User: The target is a DUF4248 domain-containing protein from Parabacteroides, possibly just one domain of it, and the binder is a nanobody.

Target sequence: MEQKAFVIRAYGVGELAGLYNPHLSHRGAVMQLRRWINHHGILKEKLAALGYHPGIRCFTPKQVACIVEHLGEP

Starting nanobody: QVQLVESGGGLVQAGDSLRLSCAASGRTDSIFAVAWFRQAPGKEREFVAAIRWIVGRTYYADSVRGRFTISKDNAKNTVNLRMNSLKSEDTAIYYCAALETPDVDLLRRADEYDYWGQGTQVTVSS

Modelled complex:
Amino acid sequence: MEQKAFVIRAYGVGELAGLYNPHLSHRGAVMQLRRWINHHGILKEKLAALGYHPGIRCFTPKQVACIVEHLGEP
Amino acid sequence: QVQLVESGGGLVQAGDSLRLSCAASGRTDSIFAVAWFRQAPGKEREFVAAIRWIVGRTYYADSVRGRFTISKDNAKNTVNLRMNSLKSEDTAIYYCAALETPDVDLLRRADEYDYWGQGTQVTVSS
């Protein structure tokens, strides 16, 4: 069984959220990704140090790598 | 709350195949991953395989890689473990568990899982 490849790069918040939750609406996927970030404790702090706040529209490549380190690849 | 019910255990001969099922009910939208653990007599629970609930990525212990396949049936909220080429060392009680914390570093850590099934016995005779 093959798993799809994931590339570390900049992503729109909705774009990445949709990869993590492909069966949710755009808004639902964004809300779920935000919930995971907030629930994780360490991830929220690391992302904040990289410039993350809930109002951003795009993740930088560094922020994406940080997310993948804790949540795993989509 | 999440409820997990395992089924499919039994007595088989070495080289046989067996399929375990884990039916999840309740607050299943809170699940990050479901895993199988196993416990042989006198040993600690051992990670077998995990699947990410939403995205479907799979993870395996080295001892079962290539022989076992974990999968999810989204329509039934059921996680399956297909066990091929069974060996006597696979004899154990197999437990299904659900993890809510969204952290892949926790997938192999039994003490971090939030909900557990009651287990199903798998016995592999020579």
């Amino acid at each position: 069984m093959e798993q799809k490849a994931f590339v570390i790069r900049a992503y729109g918040v909705g774009e990445l959220a949709g990869l993590y939750n492909p069966h949710l609406s755009h808004r639902g996927a964004v809300m779920q990704l935000r919930r995971w970030i907030n629930h994780h404790g360490i991830l929220k702090e690391k992302l904040a140090a990289l410039g993350y706040h809930p109002g951003i529209r795009c993740f930088t490549p560094k922020q994406v790598a940080c997310i993948v380190e804790h949540l795993g690849e989509p | 709350q999440v409820q997990l019910v395992e089924s499919g255990g039994g007595l088989v001969q070495a080289g046989d195949s067996l399929r375990l099922s884990c039916a999840a009910s309740g607050r299943t939208d809170s699940i990050f991953a479901v895993a199988w653990f196993r416990q042989a007599p006198g040993k600690e629970r051992e990670f077998v395989a995990a699947i990410r609930w939403i995205v479907g990525r799979t993870y395996y212990a080295d001892s079962v890689r290539g022989r076992f396949t974990i999968s999810k049936d989204n329509a039934k909220n059921t996680v399956n473990l297909r066990m091929n080429s069974l060996k006597s060392e696979d004899t154990a009680i197999y437990y299904c568990a659900a993890l809510e914390t969204p952290d892949v570093d926790l997938l192999r850590r039994a003490d971090e899982y939030d909900y557990w099934g009651q287990g199903t016995q798998v016995t592999v005779s020579s």

Where does the nanobody sit?

Advisor: Its site includes the target's helical residues Y20, W36, H39, H40, H70 and L71, along with loop residues Q3, K4, N21 and the C-terminal tail, G72 to P74. Numbering runs sequentially along each chain and follows no antibody scheme. All the structures and binding effects here are predictions, and nothing is measured.

User: What does F32M do in the nanobody's CDR1?

Advisor: F32M is predicted to be strongly deleterious. F32 rests against the target's W36 and L71, whereas the methionine design has no reliable pose. Methionine is also hydrophobic, but it is flexible, so this patch probably needs the flat, rigid face of a ring. F32 stays.

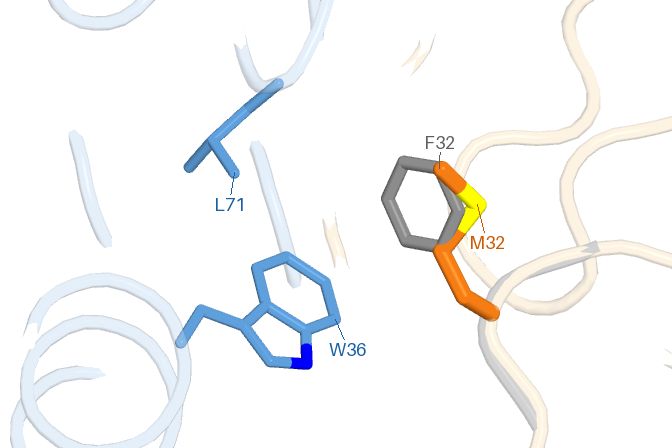
F32M, laid onto the earlier design's pose near target W36 and L71, with the old side chain gray, the new one orange and target residues blue. Dashes in these pictures mark polar contacts in a single prediction; the description keeps to bonds found in a majority of the models.

User: And T58D, in CDR2?

Advisor: The prediction for T58D is neutral. T58 hydrogen-bonds to the target's Q3 through its side chain and backbone, while aspartate makes no lasting contact. Those bonds seem to contribute little overall. With nothing gained, the starting nanobody remains the best design so far.

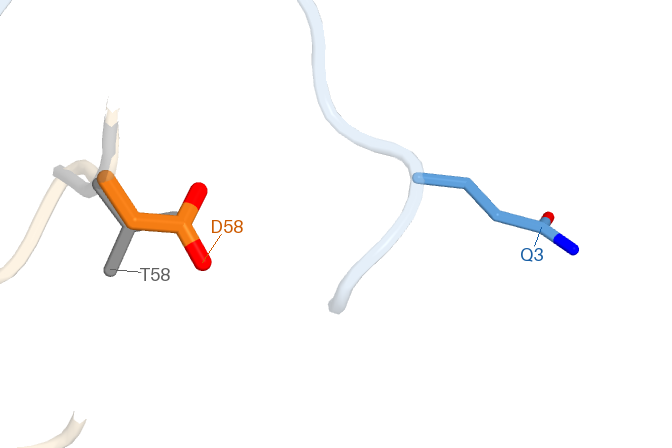
T58D beside target Q3.

User: How does D103Y fare in CDR3?

Advisor: D103Y is predicted to be deleterious. Aspartate touches and hydrogen-bonds to the target's H40. Tyrosine spreads across W36, H40 and L71 and bonds to the H40 backbone, and the binder's V104 gains contact with H70. However, CDR2 loses the bond from R52 to the target's L71 backbone, as well as the contacts of I54 with N21 and V55 with Y20. The bulky ring may gain its local contacts at another loop's expense, and it is not kept.

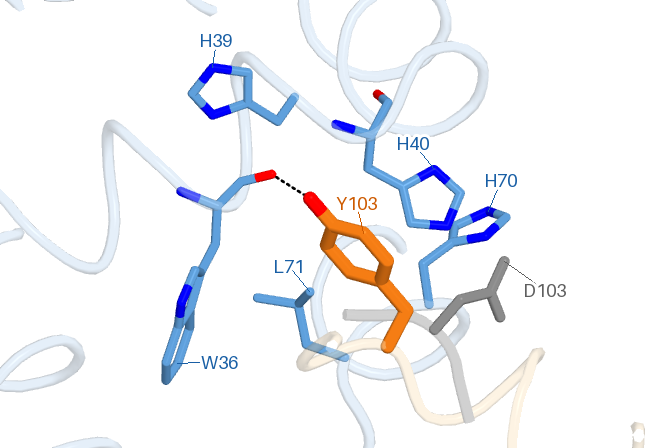
D103Y among target W36, H39, H40, H70 and L71.

User: What about R52N in CDR2?

Advisor: A strongly deleterious effect is predicted for R52N. Arginine hydrogen-bonds to the target backbone at L71 and E73, and with asparagine the complex cannot be placed with confidence. Asparagine can donate hydrogen bonds too, but is probably too short to span this gap. R52 is retained.

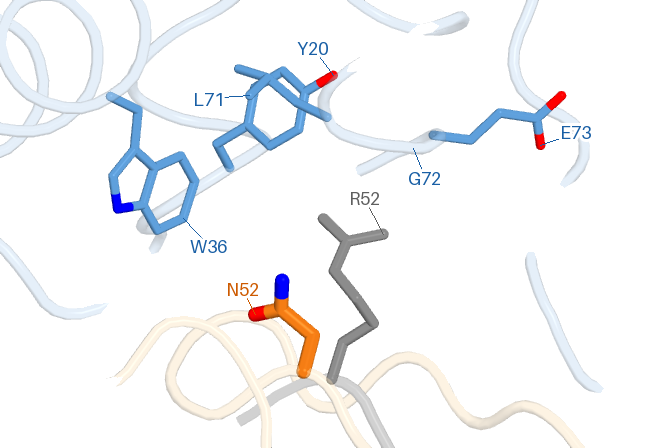
R52N with target Y20, W36 and L71 to E73.

User: What happens with P102G in CDR3?

Advisor: P102G is predicted to be strongly deleterious. Proline lies against the target's W36, H39 and L71, and the glycine design yields no trustworthy pose. Glycine removes the ring's nonpolar surface and frees a constrained backbone, either of which could account for the loss. Proline stays.

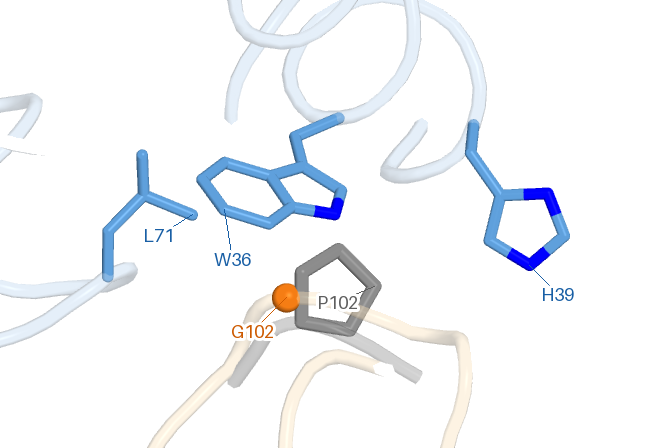
P102G near target W36, H39 and L71.

User: And I54T in CDR2?

Advisor: I54T is predicted to be strongly beneficial. Isoleucine simply touches the target's N21. Threonine preserves that contact and adds a hydrogen bond to the Y20 backbone. It is beta-branched like isoleucine, but its hydroxyl likely suits this polar spot better than a purely hydrocarbon side chain. This becomes the best design so far, and I54T is carried forward.

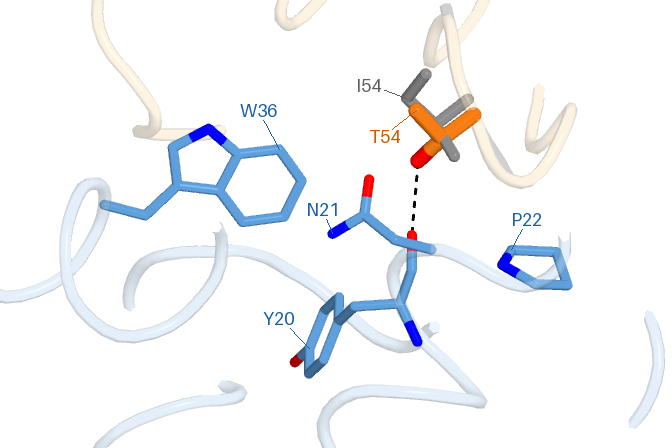
I54T with target Y20, N21, P22 and W36.

User: What does R52H do on that background?

Advisor: R52H comes out as strongly deleterious in the prediction. Histidine leans on the target's W36 instead of bonding to the L71 and E73 backbone, and the binder's R57 stops packing against Q3 and P74. An aromatic contact apparently cannot replace arginine's hold on the tail. The I54T design stands.

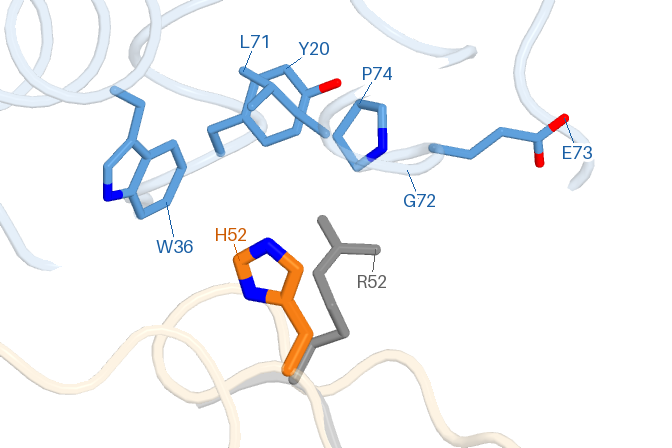
R52H amid target Y20, W36 and L71 to P74.

User: And R52I?

Advisor: R52I is also predicted to be strongly deleterious. Isoleucine's side chain cannot form arginine's hydrogen bonds and finds no stable partner. The binder's T54 and P102 pick up contacts with W36 and H40, respectively, but R57 loses its bond to the K4 backbone and its packing against P74, and T58 loses its backbone bond to Q3. This suggests that R52 helps seat the rest of CDR2, and it stays.

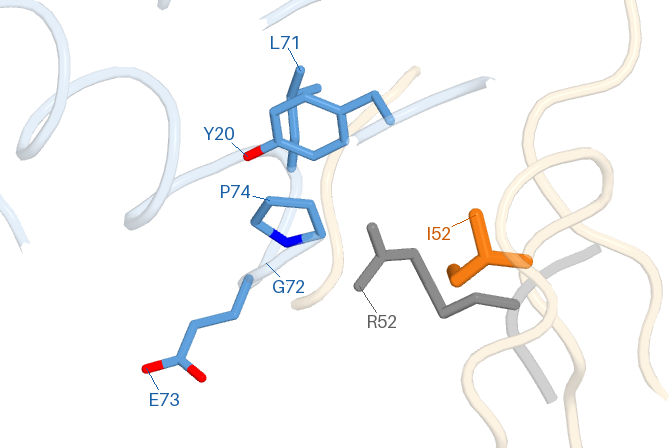
R52I with target Y20 and L71 to P74.

User: How about D103S in CDR3?

Advisor: D103S is predicted to be beneficial. Serine gives up aspartate's packing against the target's H40 but still hydrogen-bonds to it. Meanwhile, the binder's P102 now reaches H40, and R52 touches G72. A smaller, uncharged residue may let the surfaces settle closer together. The best design so far is now I54T+D103S.

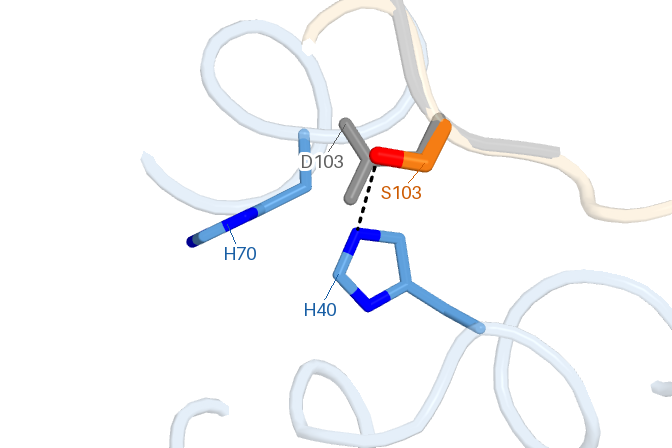
D103S beside target H40 and H70.

User: What does V104L do next door?

Advisor: V104L is predicted to be neutral. Valine contacts the target's H70, L71 and G72, while leucine packs only against G72. Either residue makes a backbone-to-backbone hydrogen bond with H70, which may matter more than the exact shape of the side chain. V104 stays.

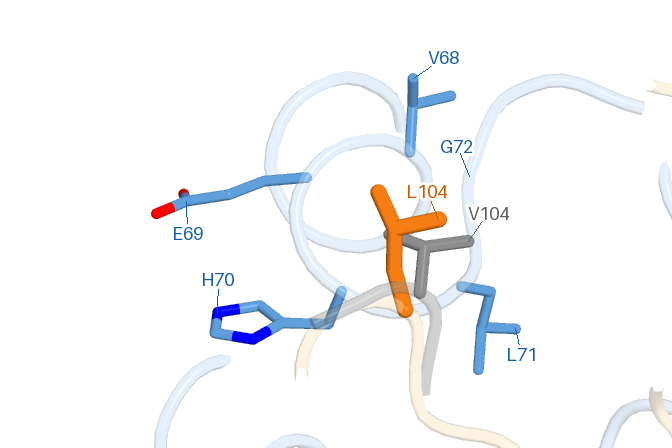
V104L along target V68 to G72.

User: And P102A?

Advisor: The predicted effect of P102A is deleterious. In the best design so far, proline contacts the target's W36, H39 and H40, but alanine reaches only W36. Its methyl group seems to replace just part of the ring's surface, and it restrains the loop less. The substitution is dropped.

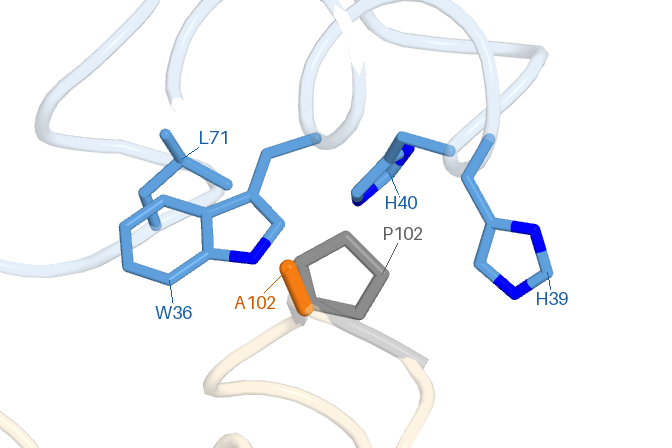
P102A facing target W36, H39, H40 and L71.

User: What happens with F32I in CDR1?

Advisor: F32I is predicted to be strongly deleterious. Where phenylalanine covers the target's W36 and L71, isoleucine leaves no dependable pose to examine. Together with F32M, this suggests that hydrophobicity alone is insufficient and that the ring's size and shape matter. F32 is kept.

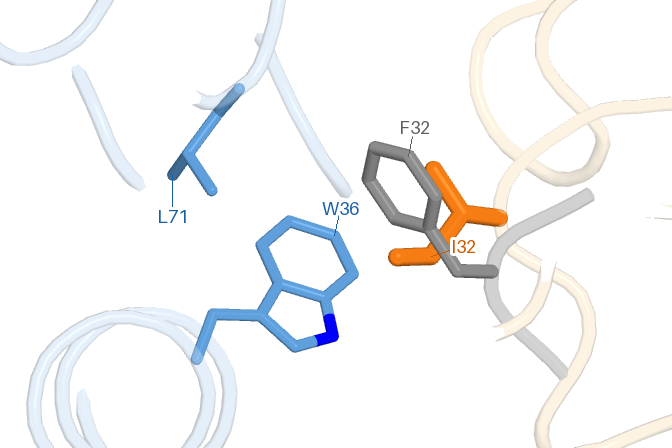
F32I near target W36 and L71.

User: How does V55I fare in CDR2?

Advisor: For V55I, the prediction is strongly deleterious. Isoleucine touches the target's Y20 and P74 just as valine does, so its own contacts do not explain the result. Nearby, though, the binder's R52 loses its G72 contact and its bond to the E73 backbone, and R57 no longer packs against P74. The extra carbon may nudge CDR2 away from the tail. Valine remains.

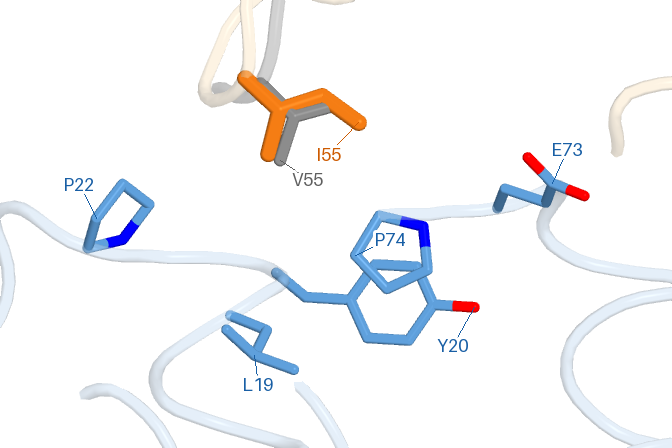
V55I among target L19, Y20, P22, E73 and P74.

User: And G56H, in the same loop?

Advisor: G56H is predicted to be beneficial. Glycine has no consistent contact with the target, whereas histidine lies against its M1. The ring plausibly extends the interface to the N terminus, although chain ends are often mobile, so that explanation is tentative. I54T+G56H+D103S becomes the best design so far.

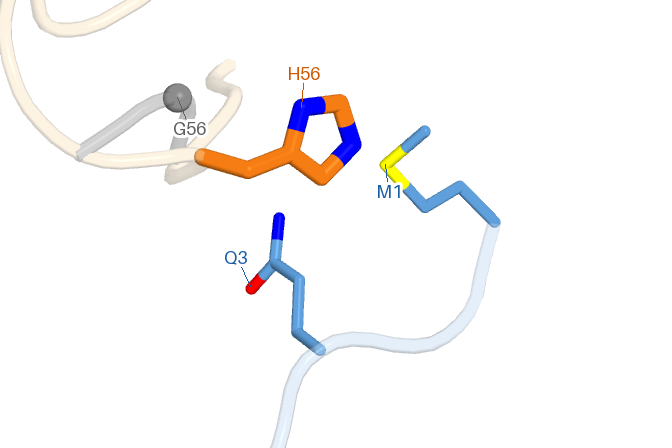
G56H beside target M1 and Q3.

User: What about P102V?

Advisor: P102V is predicted to be strongly deleterious. Valine keeps proline's contact with the target's W36 but trades H39 and H40 for L71. The binder's F32 also loses its hold on W36 and L71, so the branched side chain may be crowding the phenylalanine off that patch. P102 stays.

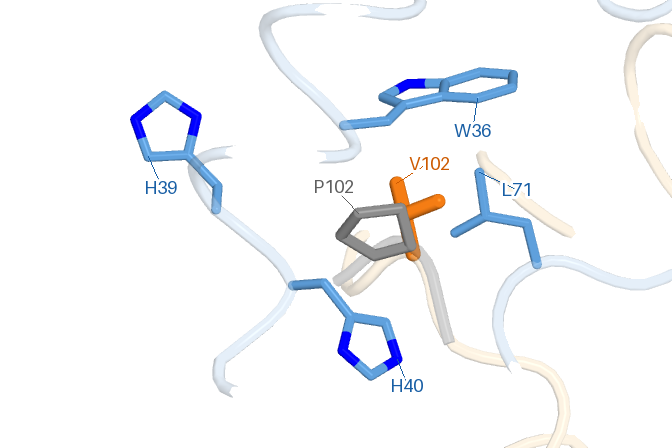
P102V with target W36, H39, H40 and L71.

User: What does S103K do?

Advisor: A deleterious effect is predicted for S103K. In place of serine's hydrogen bond to the target's H40, lysine lies along that residue and bonds to its backbone. The binder's P102 loses H39 and H40, and H56 loses M1. As with tyrosine here, a large side chain appears to disturb contacts elsewhere. Serine is retained.

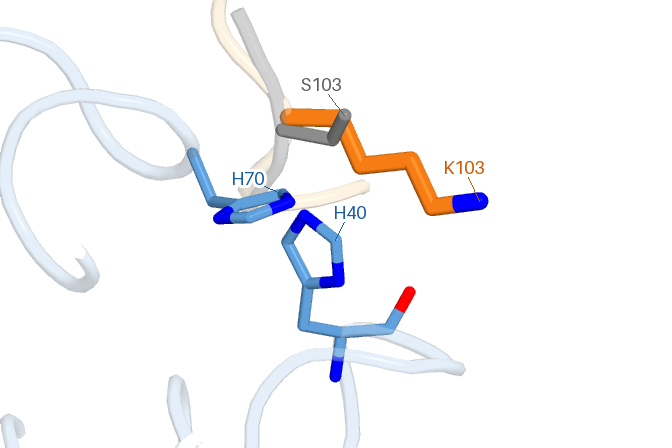
S103K near target H40 and H70.

User: And R52Y?

Advisor: R52Y is predicted to be deleterious. Tyrosine preserves the hydrogen bond to the target's L71 backbone, but not the E73 bond or the G72 contact. The binder's R57 picks up a bond to the E73 backbone, while H56 loses M1 and S103 loses its bond to H40. Being long and able to donate a hydrogen bond may make tyrosine less damaging than asparagine, histidine or isoleucine, though those are judged on different backgrounds. Arginine stays.

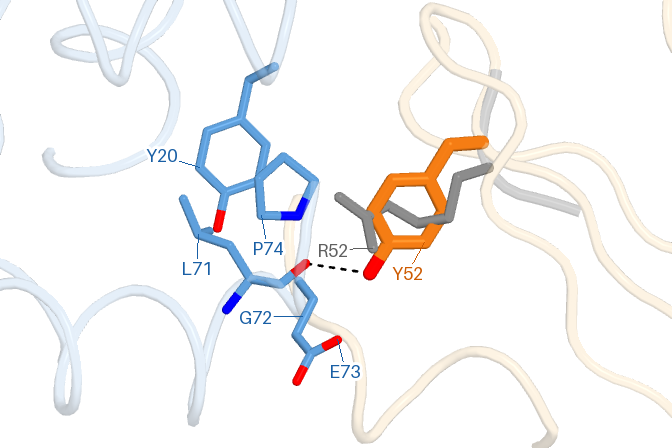
R52Y with target Y20 and L71 to P74.

User: Which design is best overall?

Advisor: It is I54T+G56H+D103S. Together these substitutions are predicted to be strongly beneficial relative to the starting nanobody, and the interface is modelled with confidence.

Final nanobody: QVQLVESGGGLVQAGDSLRLSCAASGRTDSIFAVAWFRQAPGKEREFVAAIRWTVHRTYYADSVRGRFTISKDNAKNTVNLRMNSLKSEDTAIYYCAALETPSVDLLRRADEYDYWGQGTQVTVSS

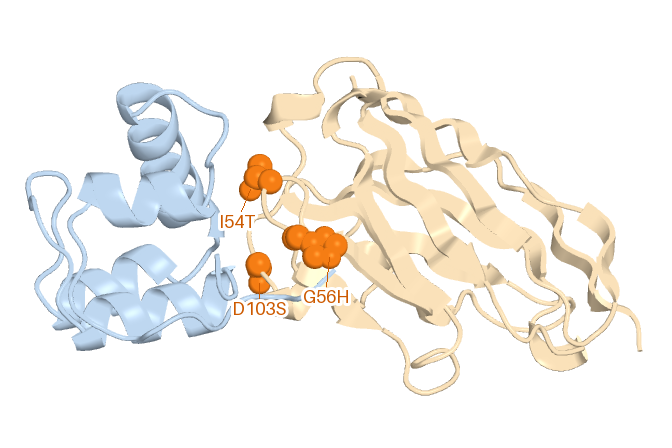
The whole final complex, with the target pale blue, the binder pale orange and the side chains of I54T+G56H+D103S as orange spheres.

User: What does this target want from a binder?

Advisor: The predictions favor closely fitting rings against the target's W36 patch: phenylalanine at binder position 32, which also covers L71, and proline at 102, which also meets H39 and H40. The target's tail calls for a long hydrogen-bond donor at 52, with arginine the best of those tried. The binder's R57 also holds the tail, including a salt bridge to E73, but no design tests it directly.

Around that core, the predictions favor small hydroxyl-bearing residues: threonine at 54 for the target's Y20 backbone, and serine at 103 for H40. Valine fits at 55 against Y20 and P74, and histidine at 56 reaches M1. Positions 58 and 104 look more tolerant, each on the evidence of a single substitution.

They argue against nonaromatic replacements at 32, shorter side chains at 52, giving up the proline at 102, and extra bulk at 55 or 103. A new local contact is a poor trade here when it comes with a looser hold on the W36 patch or the tail.